Interviewer: What surface does the binder cover on this glutamyl-tRNA amidotransferase from unclassified Candidatus Omnitrophota?

The target, possibly a single domain of the protein, is: MLLEDKIYKDYVGALKARDKSKSDFLSFIRAELKNKAISLKKEKLDDAEVIGVLNKQKKRLEETKESISSSSRKELIENVNNELAVLEKYLPEPLDDESILKIIEESILEIGALSIKDMGKVMKQVLAKTSGKADSRKISEIVRQKLSSL

The starting design, a 92-residue minibinder, is: GEEEELELLRRIVAANEAGDYDRMDELVEEYLRRYQPGLLREFQYYLRLAERYQRDPASLSQDERDDLVVLKTKADQIVAILTAYYNEKINQ

Predicted starting complex, target first:
């Protein structure tokens, strides 16, 4: 079953269950998928394209959560957490630390990175190779540490 | 009618594509008033906070700044839904 079809099935399920917050959020996600398909001049997205859209939305929600992390308004944080939980259902399992480190080390070698001056180039390649299966903040901390120790 | 709704959606999408976000927000408010009134009050609150922030960021309390961050996300979600709906209607 294509990931977009699973999202549609879950959207219909949320409507039937009268789970308004979930159905509203999945309605938004489905709209983003349709808009992306139109921008790519496609009738339907493949799973990699769907994952790309979902990761963009996850990043936006994580930025929102960080912005309000000190808020006394617990309902705001709870809503963001609920939406993140919905997105995470469709996303691939994150890479473990050993896999992330291997990708970073291989990228440093492939680029011939020698110092912190190369951080942008290394980050670009590592983020492409991890393909949304790893936290970019975590990656940047590791890359900075490794390049600084050269 | 349907022609009025479609024309308003077209204007929203056009304003968004042009980067005319103040105009887009005005058109979204009008759309919500006519066709989705259950969303109007929260969207109007977003507009008031956004205007105050643009004019004088210091005028917002921390609670209002937190609200604005979340409300901006919800406003963007509304625009995405309206854009998809418009594109669907013009393909019928």
């Amino acid at each position: 079953m294509l990931l977009e079809d699973k999202i549609y099935k879950d959207y219909v399920g949320a409507l039937k269950a009268r789970d308004k917050s979930k159905s509203d959020f999945l309605s938004f996600i489905r709209a983003e998928l349709k808009n992306k398909a139109i921008s790519l001049k496609k009738e339907k997205l493949d799973d990699a394209e769907v994952i790309g859209v979902l990761n963009k939305q996850k990043k936006r929600l994580e930025e929102t959560k960080e912005s309000i992390s000190s808020s006394s308004r617990k309902e705001l944080i709870e809503n963001v957490n609920n939406e993140l939980a919905v997105l995470e259902k469709y996303l691939p399992e994150p890479l473990d630390d050993e896999s992330i480190l291997k990708i970073i080390e291989e990228s440093i070698l492939e680029i011939g990175a020698l110092s912190i001056k190369d951080m942008g180039k290394v980050m670009k390649q590592v983020l492409a190779k991890t393909s949304g299966k790893a936290d970019s903040r975590k990656i940047s901390e590791i890359v900075r540490q490794k390049l600084s120790s050269l | 009618g349907e022609e009025e709704e479609l024309e308003l959606l077209r204007r929203i999408v056009a304003a968004n594509e042009a980067g005319d976000y103040d105009r887009m927000d005005e058109l979204v408010e009008e759309y919500l008033r006519r066709y989705q009134p259950g969303l109007l009050r929260e969207f109007q609150y977003y507009l008031r906070l956004a205007e105050r922030y643009q004019r004088d960021p210091a005028s917002l309390s921390q609670d209002e700044r937190d609200d604005l961050v979340v409300l901006k996300t919800k406003a963007d979600q509304i625009v995405a839904i309206l854009t998809a709906y418009y594109n669907e209607k013009i393909n019928q």

Designer: It covers two helical stretches of the target and a loop. One stretch offers F28, A31, K34, N35 and I38, and the other runs from R60 through T64 and I68 into the loop from S70 to R73. The binder lays its fourth helix across them. Every structure and binding outcome here is a prediction, with no affinity measurement behind it.

Interviewer: With the start as our template, meaning the best design so far, what does E88D do?

Designer: Predicted binding is about level. On the fourth helix, E88 only grazes the target's K34, while the shorter aspartate rests against it and forms a salt bridge. That brings no clear advantage, so the template keeps E88.

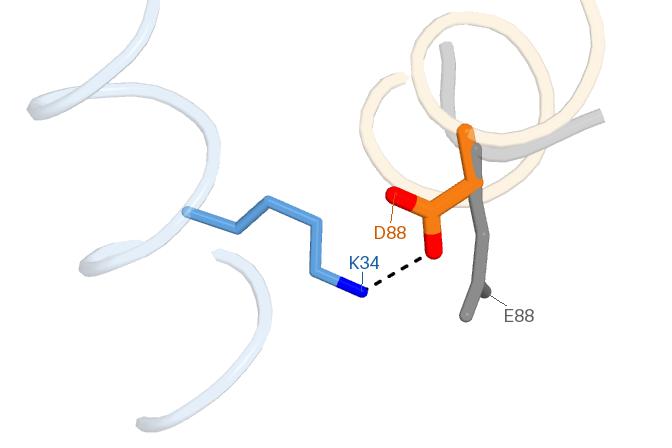
E88D is shown beside target K34, with the old side chain gray, the new one orange and the target blue. Dashes in these pictures mark polar contacts in a single prediction; the discussion ignores those that don't recur across predictions.

Interviewer: What about N87Y?

Designer: That is a predicted gain, and it becomes the template. Both side chains lie against the target's I38, but an aromatic ring plausibly covers that hydrophobic residue better than a small polar amide does.

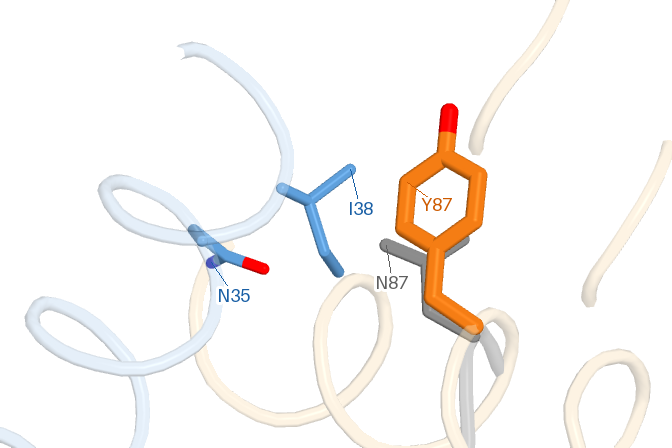
N87Y is shown with target N35 and I38.

Interviewer: How does V69P+Y87H+E88R fare?

Designer: It is a far poorer predicted binder, with no reliable placement on the target. In the template, V69 sits against the target's T64, S67 and I68, Y87 covers its I38, and E88 now pairs with its K34. Proline may distort the helix and arginine may repel the lysine, but this variant cannot separate the causes.

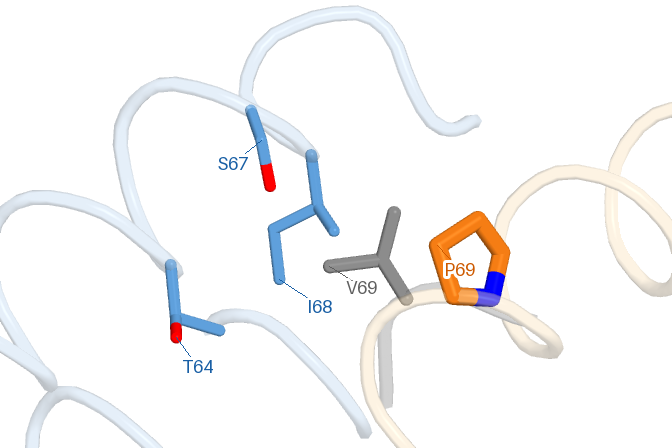
V69P is shown with target T64, S67 and I68.

Interviewer: And Q77M+I81N+T83H?

Designer: The result is a predicted loss. M77 keeps the contact with target F28, and H83 adds a hydrogen bond to target N35. However, where I81 nestles against the target's F28 and A31, N81 hardly reaches them. Putting a polar group at that hydrophobic patch is a likely cost, though it is not isolated here.

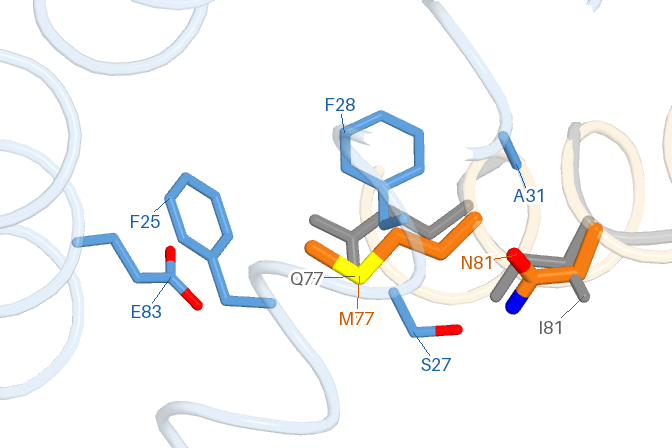
I81N and Q77M appear with target residues including S27, F28 and A31.

Interviewer: What happens with D66L+V70K+D76H?

Designer: A large predicted loss follows, and the bound arrangement becomes uncertain. The template's D66 hydrogen-bonds to target S71, V70 touches target L76, and D76 pairs with target R60. Lysine at 70 would bring a charge to a hydrophobic spot, which may hurt, but the other changes could contribute.

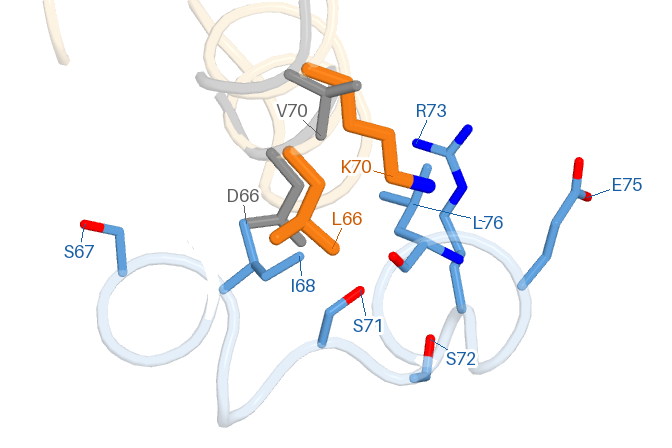
D66L and V70K are laid onto the template's pose near target I68, S71, R73 and L76.

Interviewer: What does E88R do by itself?

Designer: Even alone, it makes a far poorer predicted binder. The template's salt bridge to target K34 needs an acid, and the variant has no dependable docked position. Repulsion between arginine and lysine is a reasonable inference. This change could be enough to explain the loss in the earlier variant containing it.

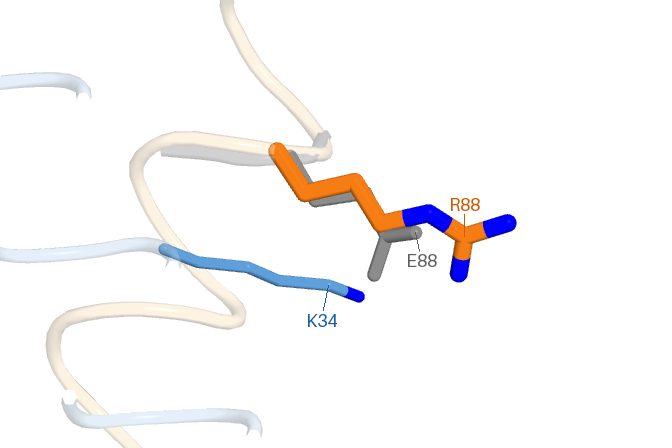
E88R is laid onto the template's pose beside target K34.

Interviewer: How about D67L+A80H+A84T?

Designer: This is a large predicted loss, leaving no trustworthy complex to inspect. Leucine cannot keep D67's salt bridge to target R73. The binder's A80 and A84 sit close against the target, at F28 and at A31 and K34 respectively, and both make backbone hydrogen bonds with its N35. Histidine or threonine might fit poorly there, but the blame cannot be divided.

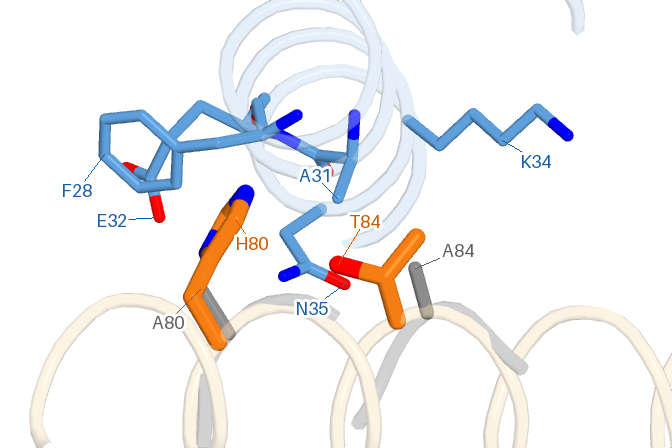
A80H and A84T are laid onto the template's pose near target F28, A31, K34 and N35.

Interviewer: And Y87I+E88Y?

Designer: The pair gives a far poorer predicted binder. I87 still meets target I38, but Y88 finds no lasting partner in place of target K34. Elsewhere, D76 loses its salt bridge to target R60 and A84 its hydrogen bond to target N35, although D63 gains one to target S72. Together with E88D and E88R, this suggests a preference for an acid at 88, though replacing Y87 may also matter.

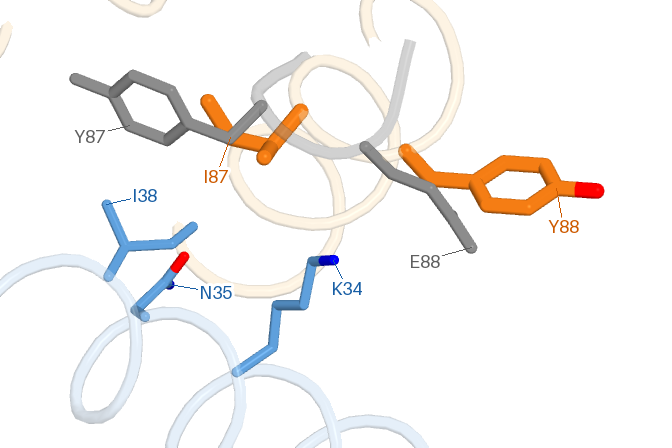
Y87I and E88Y are shown with target K34, N35 and I38.

Interviewer: What comes of D66L+Q77F+I81F?

Designer: It brings a large predicted loss, with no convincing binding mode. In the template, Q77 and I81 both lean on target F28, so two more rings might crowd that patch. Leucine also cannot keep D66's hydrogen bond to target S71. Both variants carrying D66L fare badly, but neither isolates it.

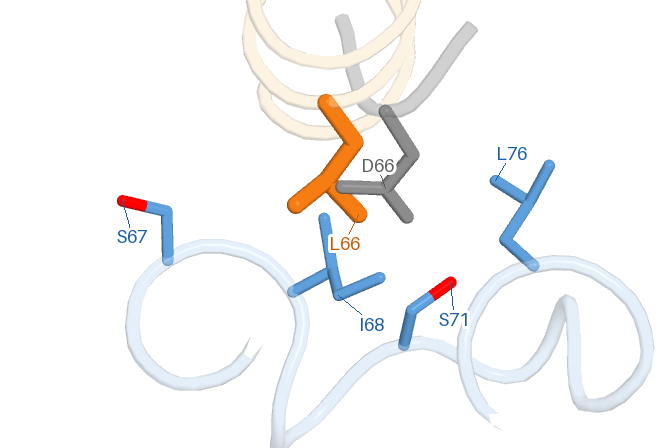
D66L is shown with target S67, I68, S71 and L76.

Interviewer: What about M24K+L39Q+Q54R?

Designer: It is a better predicted binder, and all three changes join the template. Position 24 is on the binder's second helix, and 39 and 54 are on its third. None has a persistent target contact before or after, and D76's salt bridge to target R60 drops out. The contacts do not explain this gain.

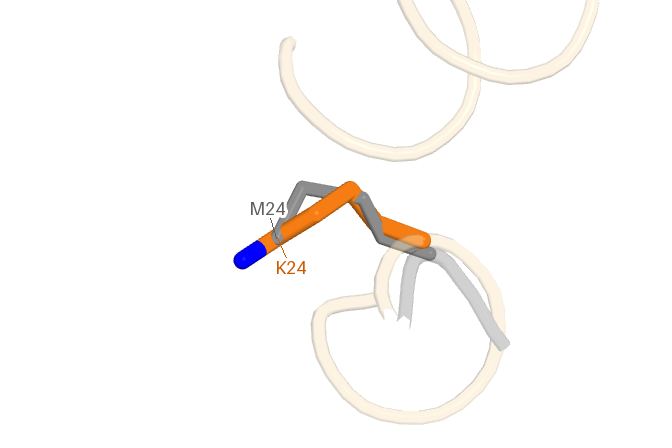
M24K is shown with no target residue close enough to draw.

Interviewer: How does D66S+T73L do?

Designer: It yields a predicted gain and becomes the template. S66 stays against target I68 but gives up the hydrogen bond to target S71. Where T73 only brushes target T64, L73 rests on target R60, whose long side chain offers some nonpolar surface. The binder's Q62 and D63 also gain hydrogen bonds to the target's S70 and S72, respectively. Better packing and a closer fit to the loop may both help, so the credit belongs to the pair.

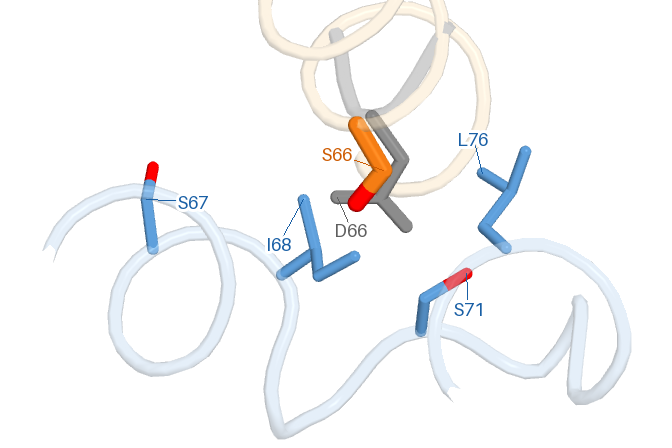
D66S is shown with target S67, I68, S71 and L76.

Interviewer: And A80V?

Designer: Predicted binding is essentially unchanged, so A80 stays. Valine keeps alanine's contacts with target F28, E32 and N35 and also reaches A31, while the binder's A84 loses touch with target K34. Those effects may cancel.

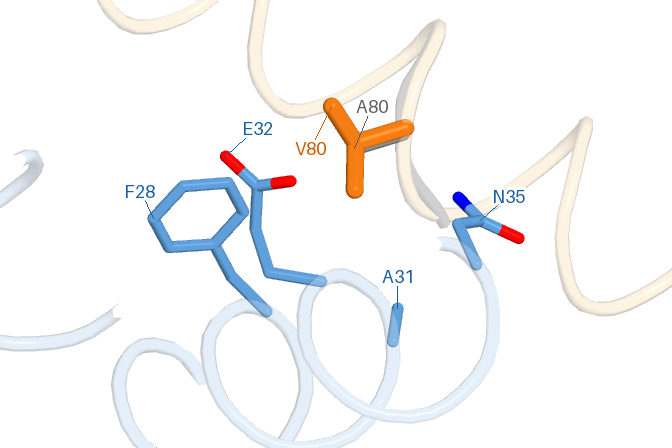
A80V is shown with target F28, A31, E32 and N35.

Interviewer: What does D63L+V70L+D76G give?

Designer: It gives a poorer predicted binder. D63 hydrogen-bonds to the side chain and backbone of target S72 and lies against R73, whereas leucine merely skims that loop. L70 keeps valine's contacts with target I68 and L76. G76 loses the salt bridge to target R60, which is present again in this template, and glycine may also loosen the helix. The lost loop bonds are a plausible cause, but no change is isolated.

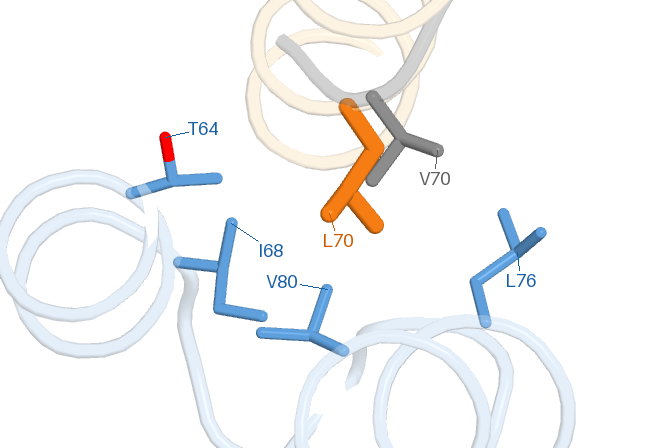
V70L is shown with target T64, I68, L76 and V80.

Interviewer: What about D76I?

Designer: That comes out about even in predicted binding, and the template stands. Isoleucine gives up the salt bridge and scarcely meets target R60, but a close approach between that arginine and the binder's positively charged K72 also disappears. The bridge seems dispensable, perhaps because a repulsion leaves with it.

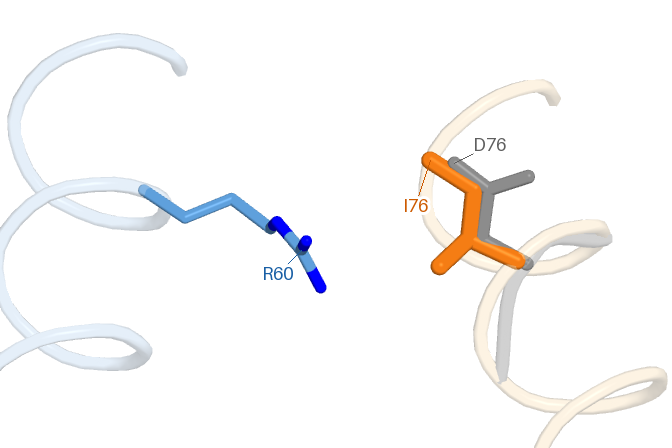
D76I is shown beside target R60.

Interviewer: And D63E?

Designer: There is no clear predicted gain or loss, so D63 stays. Glutamate keeps the hydrogen bonds to target S72 and adds one to S71, while no longer resting on R73. The loop appears to accept either acid.

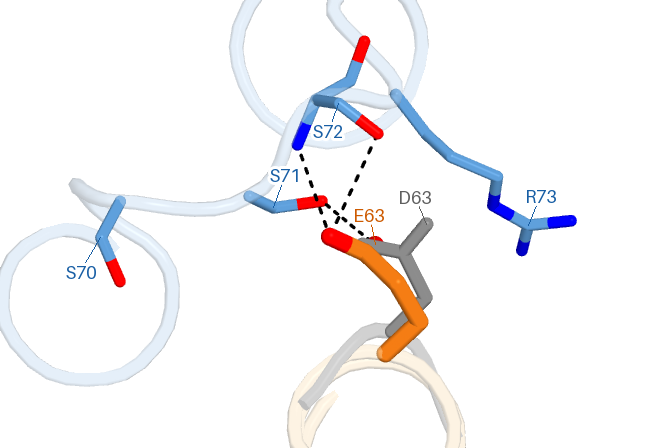
D63E is shown with target S70, S71, S72 and R73.

Interviewer: How does D63R+Q77E+A84E fare?

Designer: The predicted loss is large, and the binder's position cannot be trusted. Arginine would replace the acid that holds target S72, putting a positive charge near target R73. The glutamates would bring charge to where Q77 meets target F28, and both charge and bulk to where A84 meets target A31. Any of these could contribute.

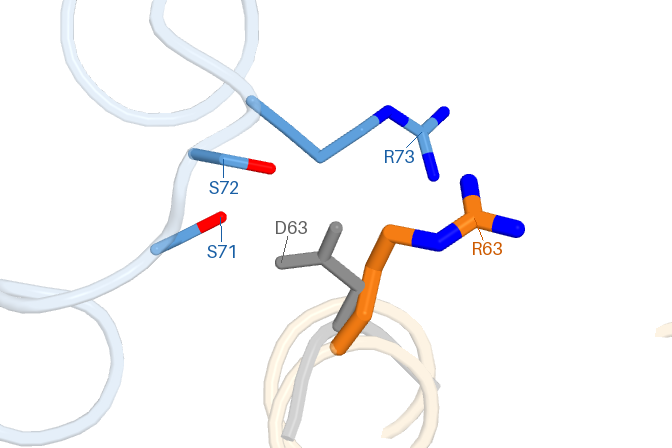
D63R is laid onto the template's pose near target S71, S72 and R73.

Interviewer: Which design is best overall?

Designer: The template carrying M24K+L39Q+Q54R+D66S+T73L+N87Y. It is a far better predicted binder than the start, with a confidently modelled interface.

Its sequence is: GEEEELELLRRIVAANEAGDYDRKDELVEEYLRRYQPGQLREFQYYLRLAERYRRDPASLSQDERSDLVVLKLKADQIVAILTAYYYEKINQ

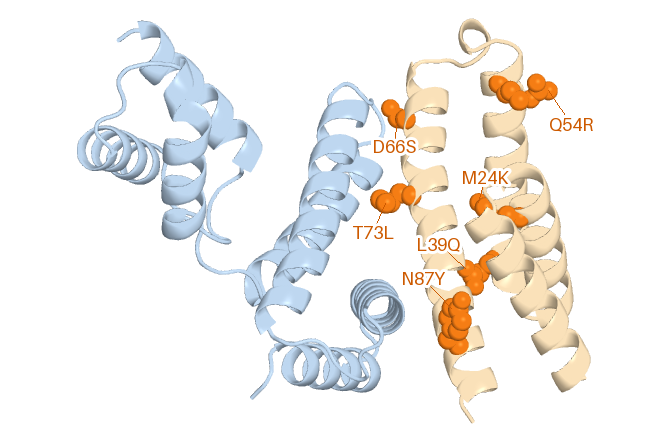
The final complex shows the target in pale blue and the binder in pale orange, with side chains that differ from the start as orange spheres.

Interviewer: What does this target want from a binder?

Designer: The predictions favor one helix with polar groups at the target's loop and mostly nonpolar packing along its helices. At the loop, that means binder Q62 for target S70, either acid at 63 for target S72, and D67 for target R73. In the middle, they favor S66 and L73 as a pair, with valines at 69 and 70 against target I68. Further along, Q77 and I81 cover target F28, alanine or valine fits at 80, A84 sits close to target A31 and N35, and tyrosine at 87 suits target I38. An acid at 88 looks worth keeping, although its salt bridge is absent from the final model, while 76 accepts aspartate or isoleucine.

The clearest thing to avoid is arginine at 88, near target K34. With less certainty, because the changes come in groups, the predictions also disfavor proline or glycine within the binding helix, leucine or arginine at 63, leucine at 66, lysine at 70, asparagine or phenylalanine at 81, and larger side chains at 84.